# A helical minibinder against a SUF system NifU family protein

A phenylalanine near the C-terminal end of the target, a SUF system NifU family Fe-S cluster assembly protein, lay where two helices of an 86-residue minibinder met its surface. The site extended from there across neighbouring helices to a β-sheet and its loops. All structures and outcomes here came from computer prediction, and none was measured in an assay.

Target sequence: MDDFYREIILEHYKHPANRGSIPDATISHEEDNPLCGDRIRIDLLVKAEVVQDVKFSGQGCAISQASADMLTEEIKGKTLDEVRKLDKQFILIRVCN

Starting binder: SKEEDKKAFALIKKFAASQPNGEKLVKIVDFMEKNGASPTLTFVYALNYSHEAEKYGPDFEMDDDEDDPKTSAVFKVMLKILKELN

Folding the sequences together gives this model.
Amino acid sequence: MDDFYREIILEHYKHPANRGSIPDATISHEEDNPLCGDRIRIDLLVKAEVVQDVKFSGQGCAISQASADMLTEEIKGKTLDEVRKLDKQFILIRVCN
Amino acid sequence: SKEEDKKAFALIKKFAASQPNGEKLVKIVDFMEKNGASPTLTFVYALNYSHEAEKYGPDFEMDDDEDDPKTSAVFKVMLKILKELN
């Protein structure tokens, strides 16, 4: 199948693992992209230096929603040190661009 | 696993090659793989790059600035979370 990525996007869009919100979350941020109208909020529940739960909410296209679900799945259950390593990866992307 | 990751990156590169600015996007994916990015982060980046490149044309460059209107909402949120953790 040449369009395997479309199936991945649709699965995360239609059956997200982490859509929702966390009341009294440890960390919460919400941002938008005014050119697209996307709006994403991510809530983290952090206990003992571990991301114990994570949820995303908001609105956007299938790519935006699937991206939020995939990123929240990536960080759920990780230690804060493991999550901080993503910062190095974002810095490296800046250098590549 | 390492073998599973290599297979995932190969699929991500195949996706990237088919997208607008595909030659550049394949180089970015290869760079991310070589610098230890996970397949999931790399795929999300490539999806958002392709989505924005389609809208803005071949001179598009994805900015990681959380205040840039071209930066996707999901990346802006992640940058803010990472700032707070550091």
């Amino acid at each position: 199948m040449d369009d395997f990525y479309r199936e991945i996007i649709l699965e995360h869009y239609k059956h997200p693992a982490n859509r929702g919100s966390i009341p009294d979350a440890t960390i919460s941020h919400e941002e938008d992209n005014p050119l697209c109208g996307d709006r994403i909020r991510i809530d983290l529940l952090v206990k003992a230096e571990v991301v114990q739960d994570v949820k995303f909410s908001g609105q956007g296209c299938a790519i935006s929603q699937a991206s939020a679900d995939m990123l929240t799945e990536e960080i759920k259950g990780k230690t804060l040190d493991e999550v901080r390593k993503l910062d190095k990866q974002f810095i490296l992307i800046r250098v590549c661009n | 696993s390492k073998e599973e990751d290599k297979k995932a990156f190969a699929l991500i590169k195949k996706f990237a090659a088919s997208q607008p600015n595909g030659e550049k996007l394949v180089k970015i994916v290869d760079f991310m793989e070589k610098n230890g990015a996970s397949p999931t982060l790399t795929f999300v980046y490539a999806l958002n790059y392709s989505h924005e490149a389609e809208k803005y044309g071949p001179d598009f460059e994805m900015d990681d600035d959380e205040d840039d209107p071209k930066t996707s909402a999901v990346f802006k949120v992640m940058l803010k979370i990472l700032k707070e953790l550091n």

Each candidate carried substitutions in the binder and was compared with the reference, the best design up to that point.

## Helix 2 and the long loop

The first candidate combined F31V, K55I and E66H. Binder F31 had rested on target L92 and C96, K55 had met target C36, and E66 had grazed target E31. With these substitutions, binding would probably be unchanged. The valine reached only C96 and the other two contacts faded, suggesting that the lost contacts had contributed little.

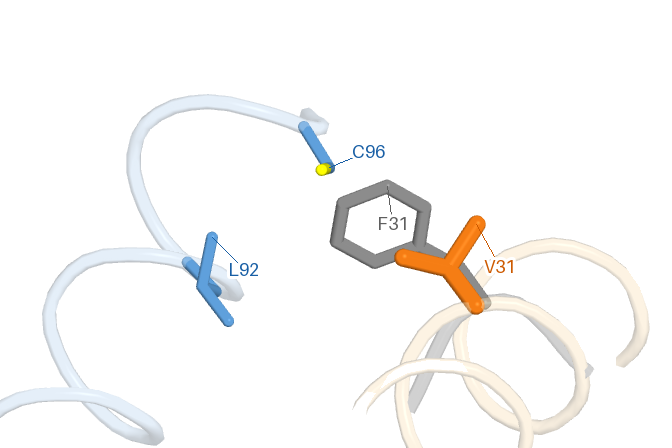
F31V beside target L92 and C96, with the old side chain in gray, the new one in orange and target residues in blue. The close-ups each come from a single predicted structure, whose polar contacts are dashed; the text follows the consensus of the predictions, so the two can differ.

D64L replaced a loop aspartate that had lain against target R94. The predicted change in binding was an increase, and this candidate became the reference. Leucine packed against target F90 and I93 and formed a backbone hydrogen bond with R94, while binder M78 gained contact with target I75. A nonpolar side chain probably covered the F90 and I93 patch better than a carboxylate, which is costly to strip of water.

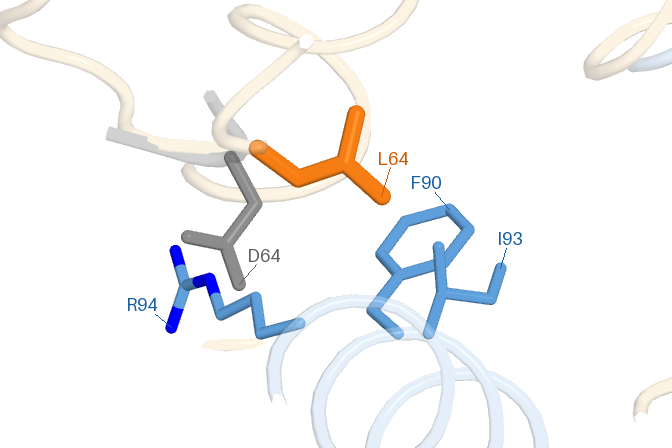
D64L with target F90, I93 and R94.

## Helix 3 and the target's helical face

The next candidate carried T40N, L47E and L79I, at positions that had touched target M70 and E74, I9, and F90, respectively. It was expected to fall far short of the reference. All those contacts persisted, the asparagine hydrogen-bonded to E74, and the glutamate also reached target I63. Placing a charge between two isoleucines may have been costly, although the three substitutions were not separated.

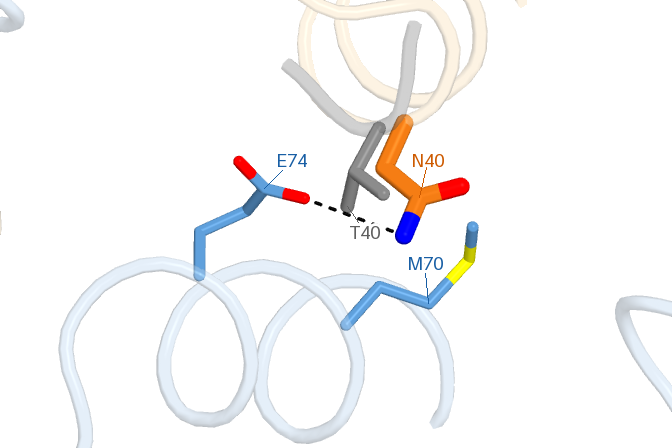
T40N with target M70 and E74.

L47Q, L64M and S72D altered the leucine on target I9, the leucine on target F90 and I93, and a serine that skimmed target N33. Together they would probably weaken binding. Methionine preserved the contacts of position 64, and aspartate remained marginal. Glutamine lay against target I9 and I63, again putting a polar group in nonpolar surroundings, a plausible but unproven cause.

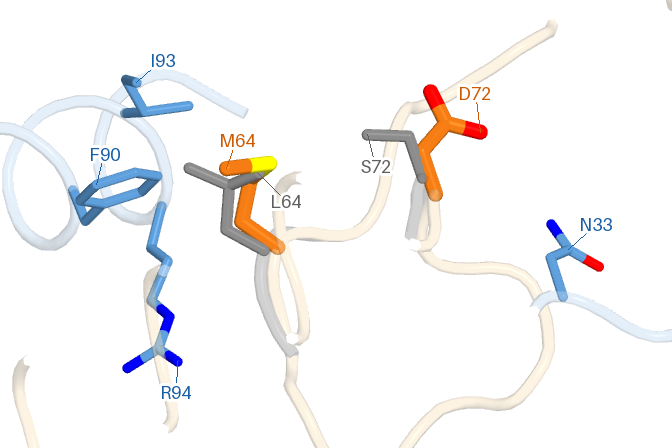
L64M and S72D with target N33, F90, I93 and R94.

## Helix 4 between sheet and helices

In the candidate with M32E, A73L and E84F, the original methionine had touched target I93, and the alanine target D32, D38 and I40. The glutamate had lain on target I27 and hydrogen-bonded to H29. No appreciable change in binding was predicted. The new glutamate still met I93, leucine extended to target E31 and N33, and phenylalanine packed on I27 and H29 without the hydrogen bond. Extra nonpolar bulk on this largely polar surface apparently brought no net benefit.

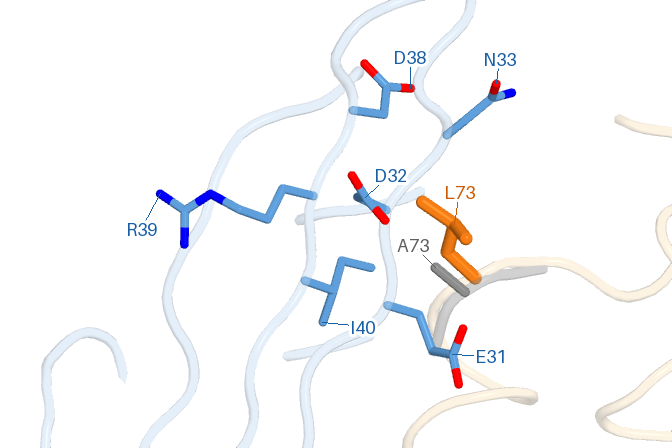
A73L among target E31, D32, N33, D38, R39 and I40.

L11A, N48L and E84K changed a leucine on target F4, an asparagine hydrogen-bonded to target S67, and the same glutamate beside target I27 and H29. This candidate was expected to equal the reference. Alanine left F4 but made a backbone hydrogen bond with target Y5, and leucine simply packed on S67. Lysine kept the I27 and H29 interactions and added a hydrogen bond to the backbone of target S28, so position 84 seemed not to require a negative charge.

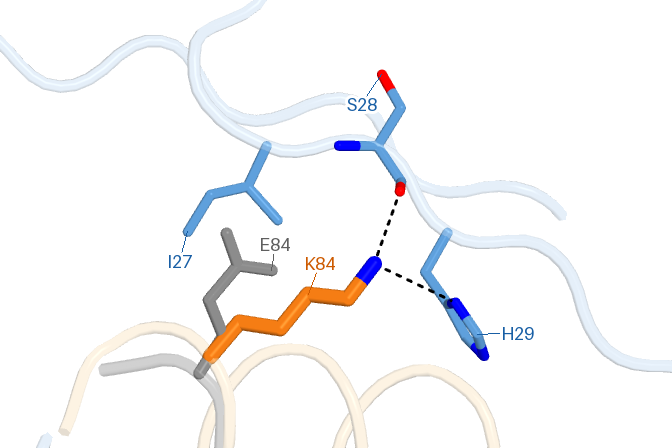
E84K with target I27, S28 and H29.

F43W, V74L and L85K came next. Binder F43 had covered target Y5, I8 and M70, V74 had met target S67 and A68, and L85 had nestled among target I27, L80 and V83, its backbone hydrogen-bonded to R84. With all three replaced, binding would probably be compromised. Tryptophan added target F4 and leucine added target L71, but lysine made no lasting contact. Leaving that nonpolar pocket empty was a likely source of the loss.

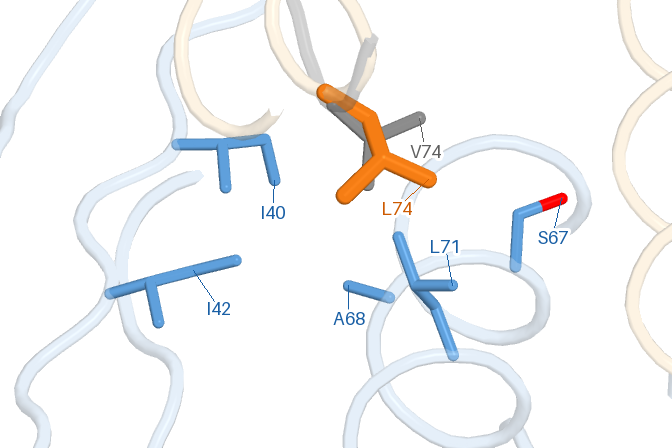
V74L near target I40, I42, S67, A68 and L71.

Another candidate joined L41E, V74I and L82A. Binder L41 had touched target Q89 and F90, V74 target S67 and A68, and L82 target V83, L86, D87 and F90. Predicted binding stayed about level. Glutamate shifted to target L86 and Q89, isoleucine added target L71, and alanine retained only D87. Gains at position 74 might have offset the losses around F90, but the contacts did not clearly explain this tolerance.

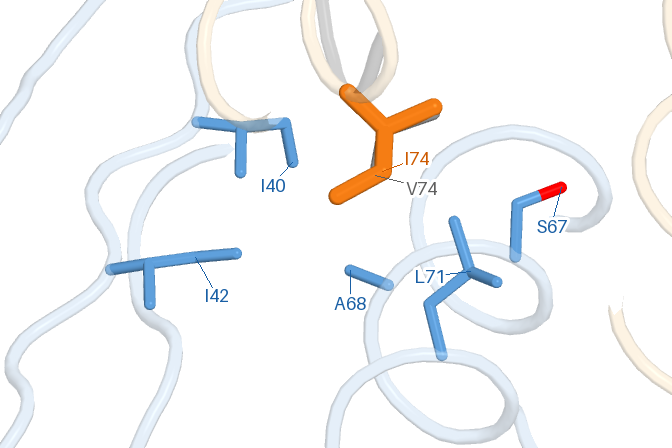
V74I near target I40, I42, S67, A68 and L71.

## The loops and the rim

A37V, A53K and D68S replaced an alanine that just brushed target Q89 and two residues with no persistent target contact. The candidate was expected to surpass the reference, and it took its place with all three substitutions. Valine packed against Q89, while the lysine and serine stayed clear of the target. Binder S38 gained a backbone hydrogen bond with Q89, L41 reached target I93, and Y56 hydrogen-bonded to the backbone of target L35, though a few other contacts lapsed. Valine may have seated its loop more snugly, but indirect effects of the other two substitutions could not be excluded.

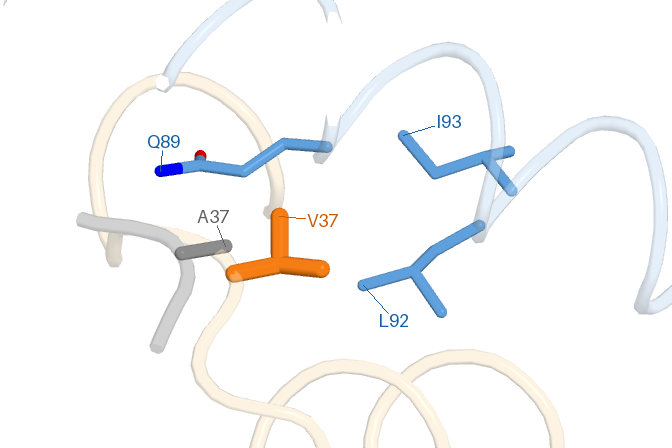
A37V with target Q89, L92 and I93.

F31K, T71K and K80R involved a phenylalanine on target C96, a threonine at the fringe of target N33, and a lysine that lay on target H29 and formed a salt bridge with E31. These substitutions would probably impair binding. The local contacts survived, and arginine added a hydrogen bond to H29. However, binder V37 left target Q89, and L64 lost both target F90 and its hydrogen bond to R94, suggesting that disruption elsewhere outweighed the local gain.

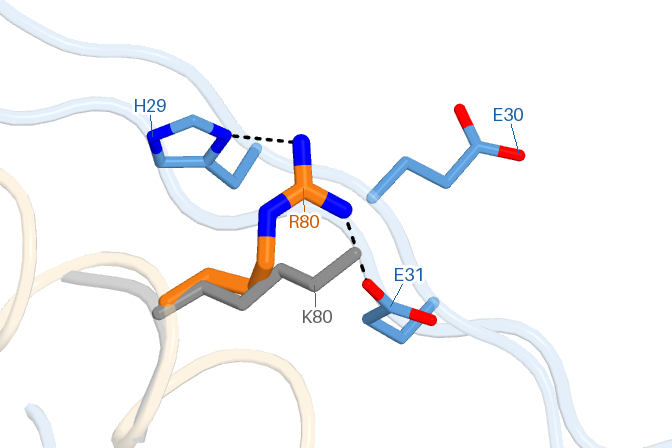
K80R with target H29, E30 and E31.

## Helix 3 and its neighbours

S50A changed a serine that had no regular contact with the target. The predicted effect on binding was negligible. Alanine made no such contact either, as might be expected of a small residue outside the interface.

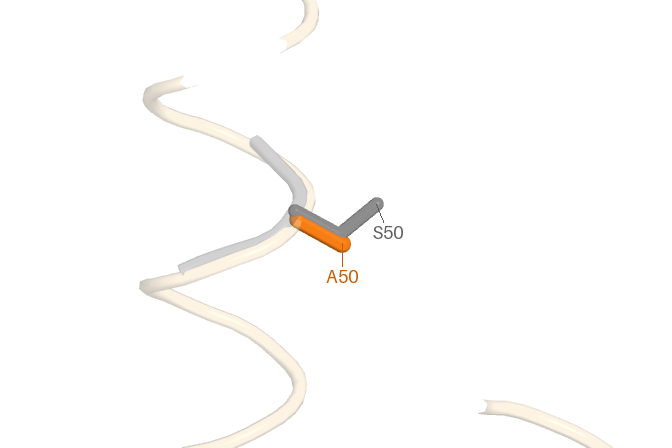
S50A, with no target residue near enough to be drawn.

F43W was then made alone, replacing the ring on target Y5, I8 and M70. It was expected to match the reference. Tryptophan again added target F4, so the site appeared to accept either aromatic ring. Although the reference had since changed, this pointed to V74L or L85K as the likelier cause of the earlier predicted loss.

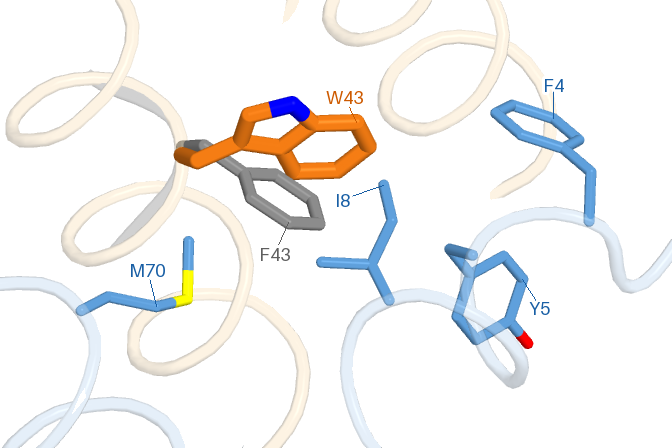
F43W with target F4, Y5, I8 and M70.

L47M replaced the leucine on target I9. It would probably leave binding much as it was. Methionine kept I9 and spread to target I63, A66, S67 and M70 without a net gain. Its acceptance, set against the candidates bearing glutamate or glutamine here, was consistent with a preference for a nonpolar side chain.

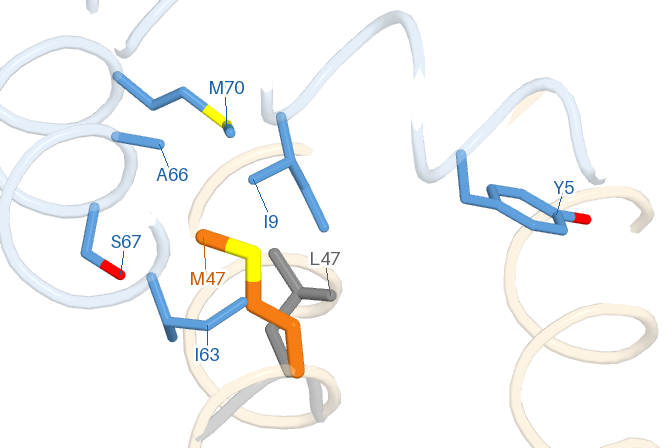
L47M among target Y5, I9, I63, A66, S67 and M70.

F31V was also made singly, on a reference whose phenylalanine touched only target C96. Essentially no change in binding was predicted. Valine maintained that contact, so the aromatic ring seemed dispensable.

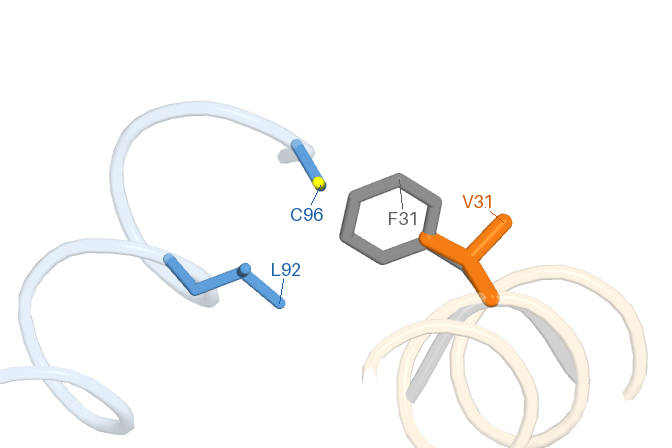
F31V with target L92 and C96.

Y56P removed a tyrosine that had packed on target L35 and hydrogen-bonded to its backbone. The candidate was expected to bind less well than the reference. Proline made no stable target contact, binder F60 also left L35, and L64 lost target F90. Both the missing tyrosine and proline's tendency to distort a helix could have contributed.

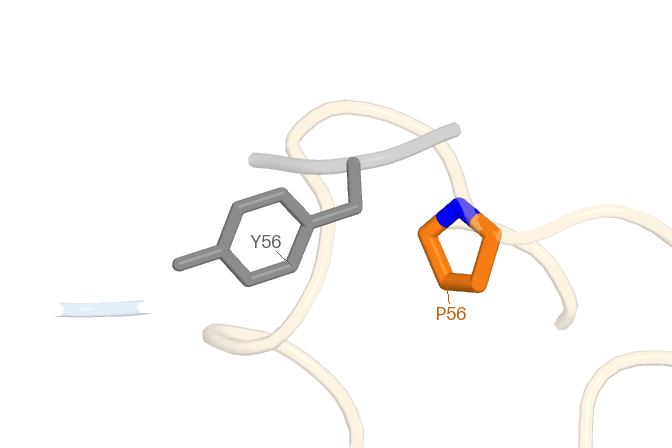
Y56P, with the old binder laid onto the new pose and no target residue close enough to show.

## Around the target's C-terminal helix

F15E, V37H and L64W replaced the residues resting on target Y5, on Q89, and on F90 and I93, respectively. Together they would probably weaken binding greatly. Glutamate stayed on Y5 but approached the like charge of target D2. Histidine hydrogen-bonded to the Q89 backbone and spread to target L92 and I93, while tryptophan kept the leucine's contacts and added packing on target R94. Charge repulsion or crowding by the larger rings may have been responsible.

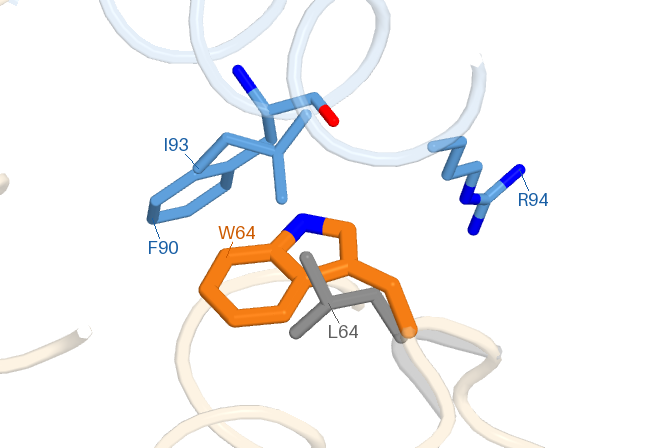
L64W with target F90, I93 and R94.

F75M, E84D and N86V altered a phenylalanine on target L71 and F90, the glutamate at target I27 and H29, and an asparagine hydrogen-bonded to target D87. The predicted change in binding was a decrease. Aspartate preserved the glutamate's interactions, and valine packed on target R84 and D87 without the hydrogen bond. Methionine scarcely reached L71 or F90, and binder L64 also lost F90, making looser nonpolar packing a plausible explanation.

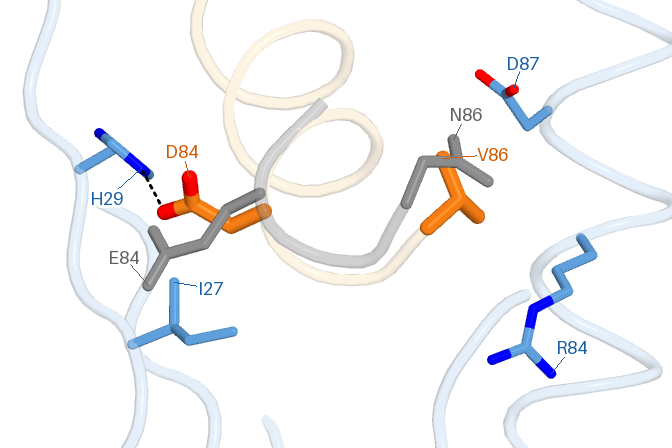
E84D and N86V with target I27, H29, R84 and D87.

## What the target asked of a binder

The best design carried D64L, A37V, A53K and D68S. It was predicted to bind better than the starting design, with a confidently modelled interface.

Final binder: SKEEDKKAFALIKKFAASQPNGEKLVKIVDFMEKNGVSPTLTFVYALNYSHEKEKYGPDFEMDLDEDSPKTSAVFKVMLKILKELN

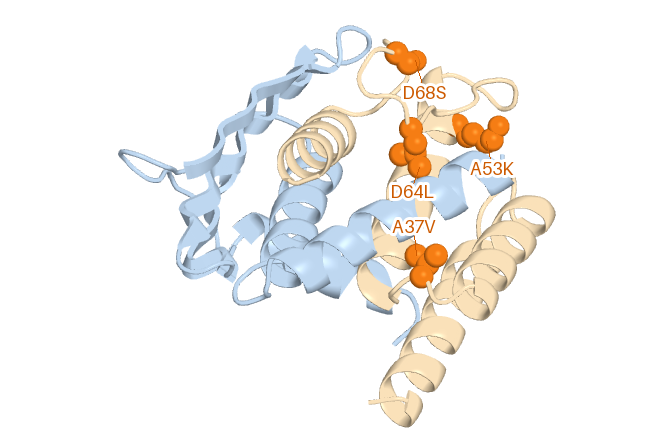
The final complex, with the target in pale blue, the binder in pale orange and side chains that differ from the start as orange spheres.

The predictions favored nonpolar cover over target F90 and I93, most clearly from leucine at binder position 64, with F75 alongside on target L71 and F90. They also favored keeping binder Y56 against target L35, where proline was harmful on its own. Evidence from combined substitutions supported valine at binder position 37 against target Q89, leucine at 85 among target I27, L80 and V83, and leucine or methionine at 47 on target I9. Either phenylalanine or tryptophan served at binder position 43, over target Y5, I8 and M70, while position 31 accepted valine and position 84 accepted both lysine and phenylalanine.

The modelled results argued against polar or charged side chains on the nonpolar patches, an acid near target D2, and bulky rings at binder positions 37 and 64, although each was seen only in combination. Reaching more target residues was not enough by itself to improve predicted binding.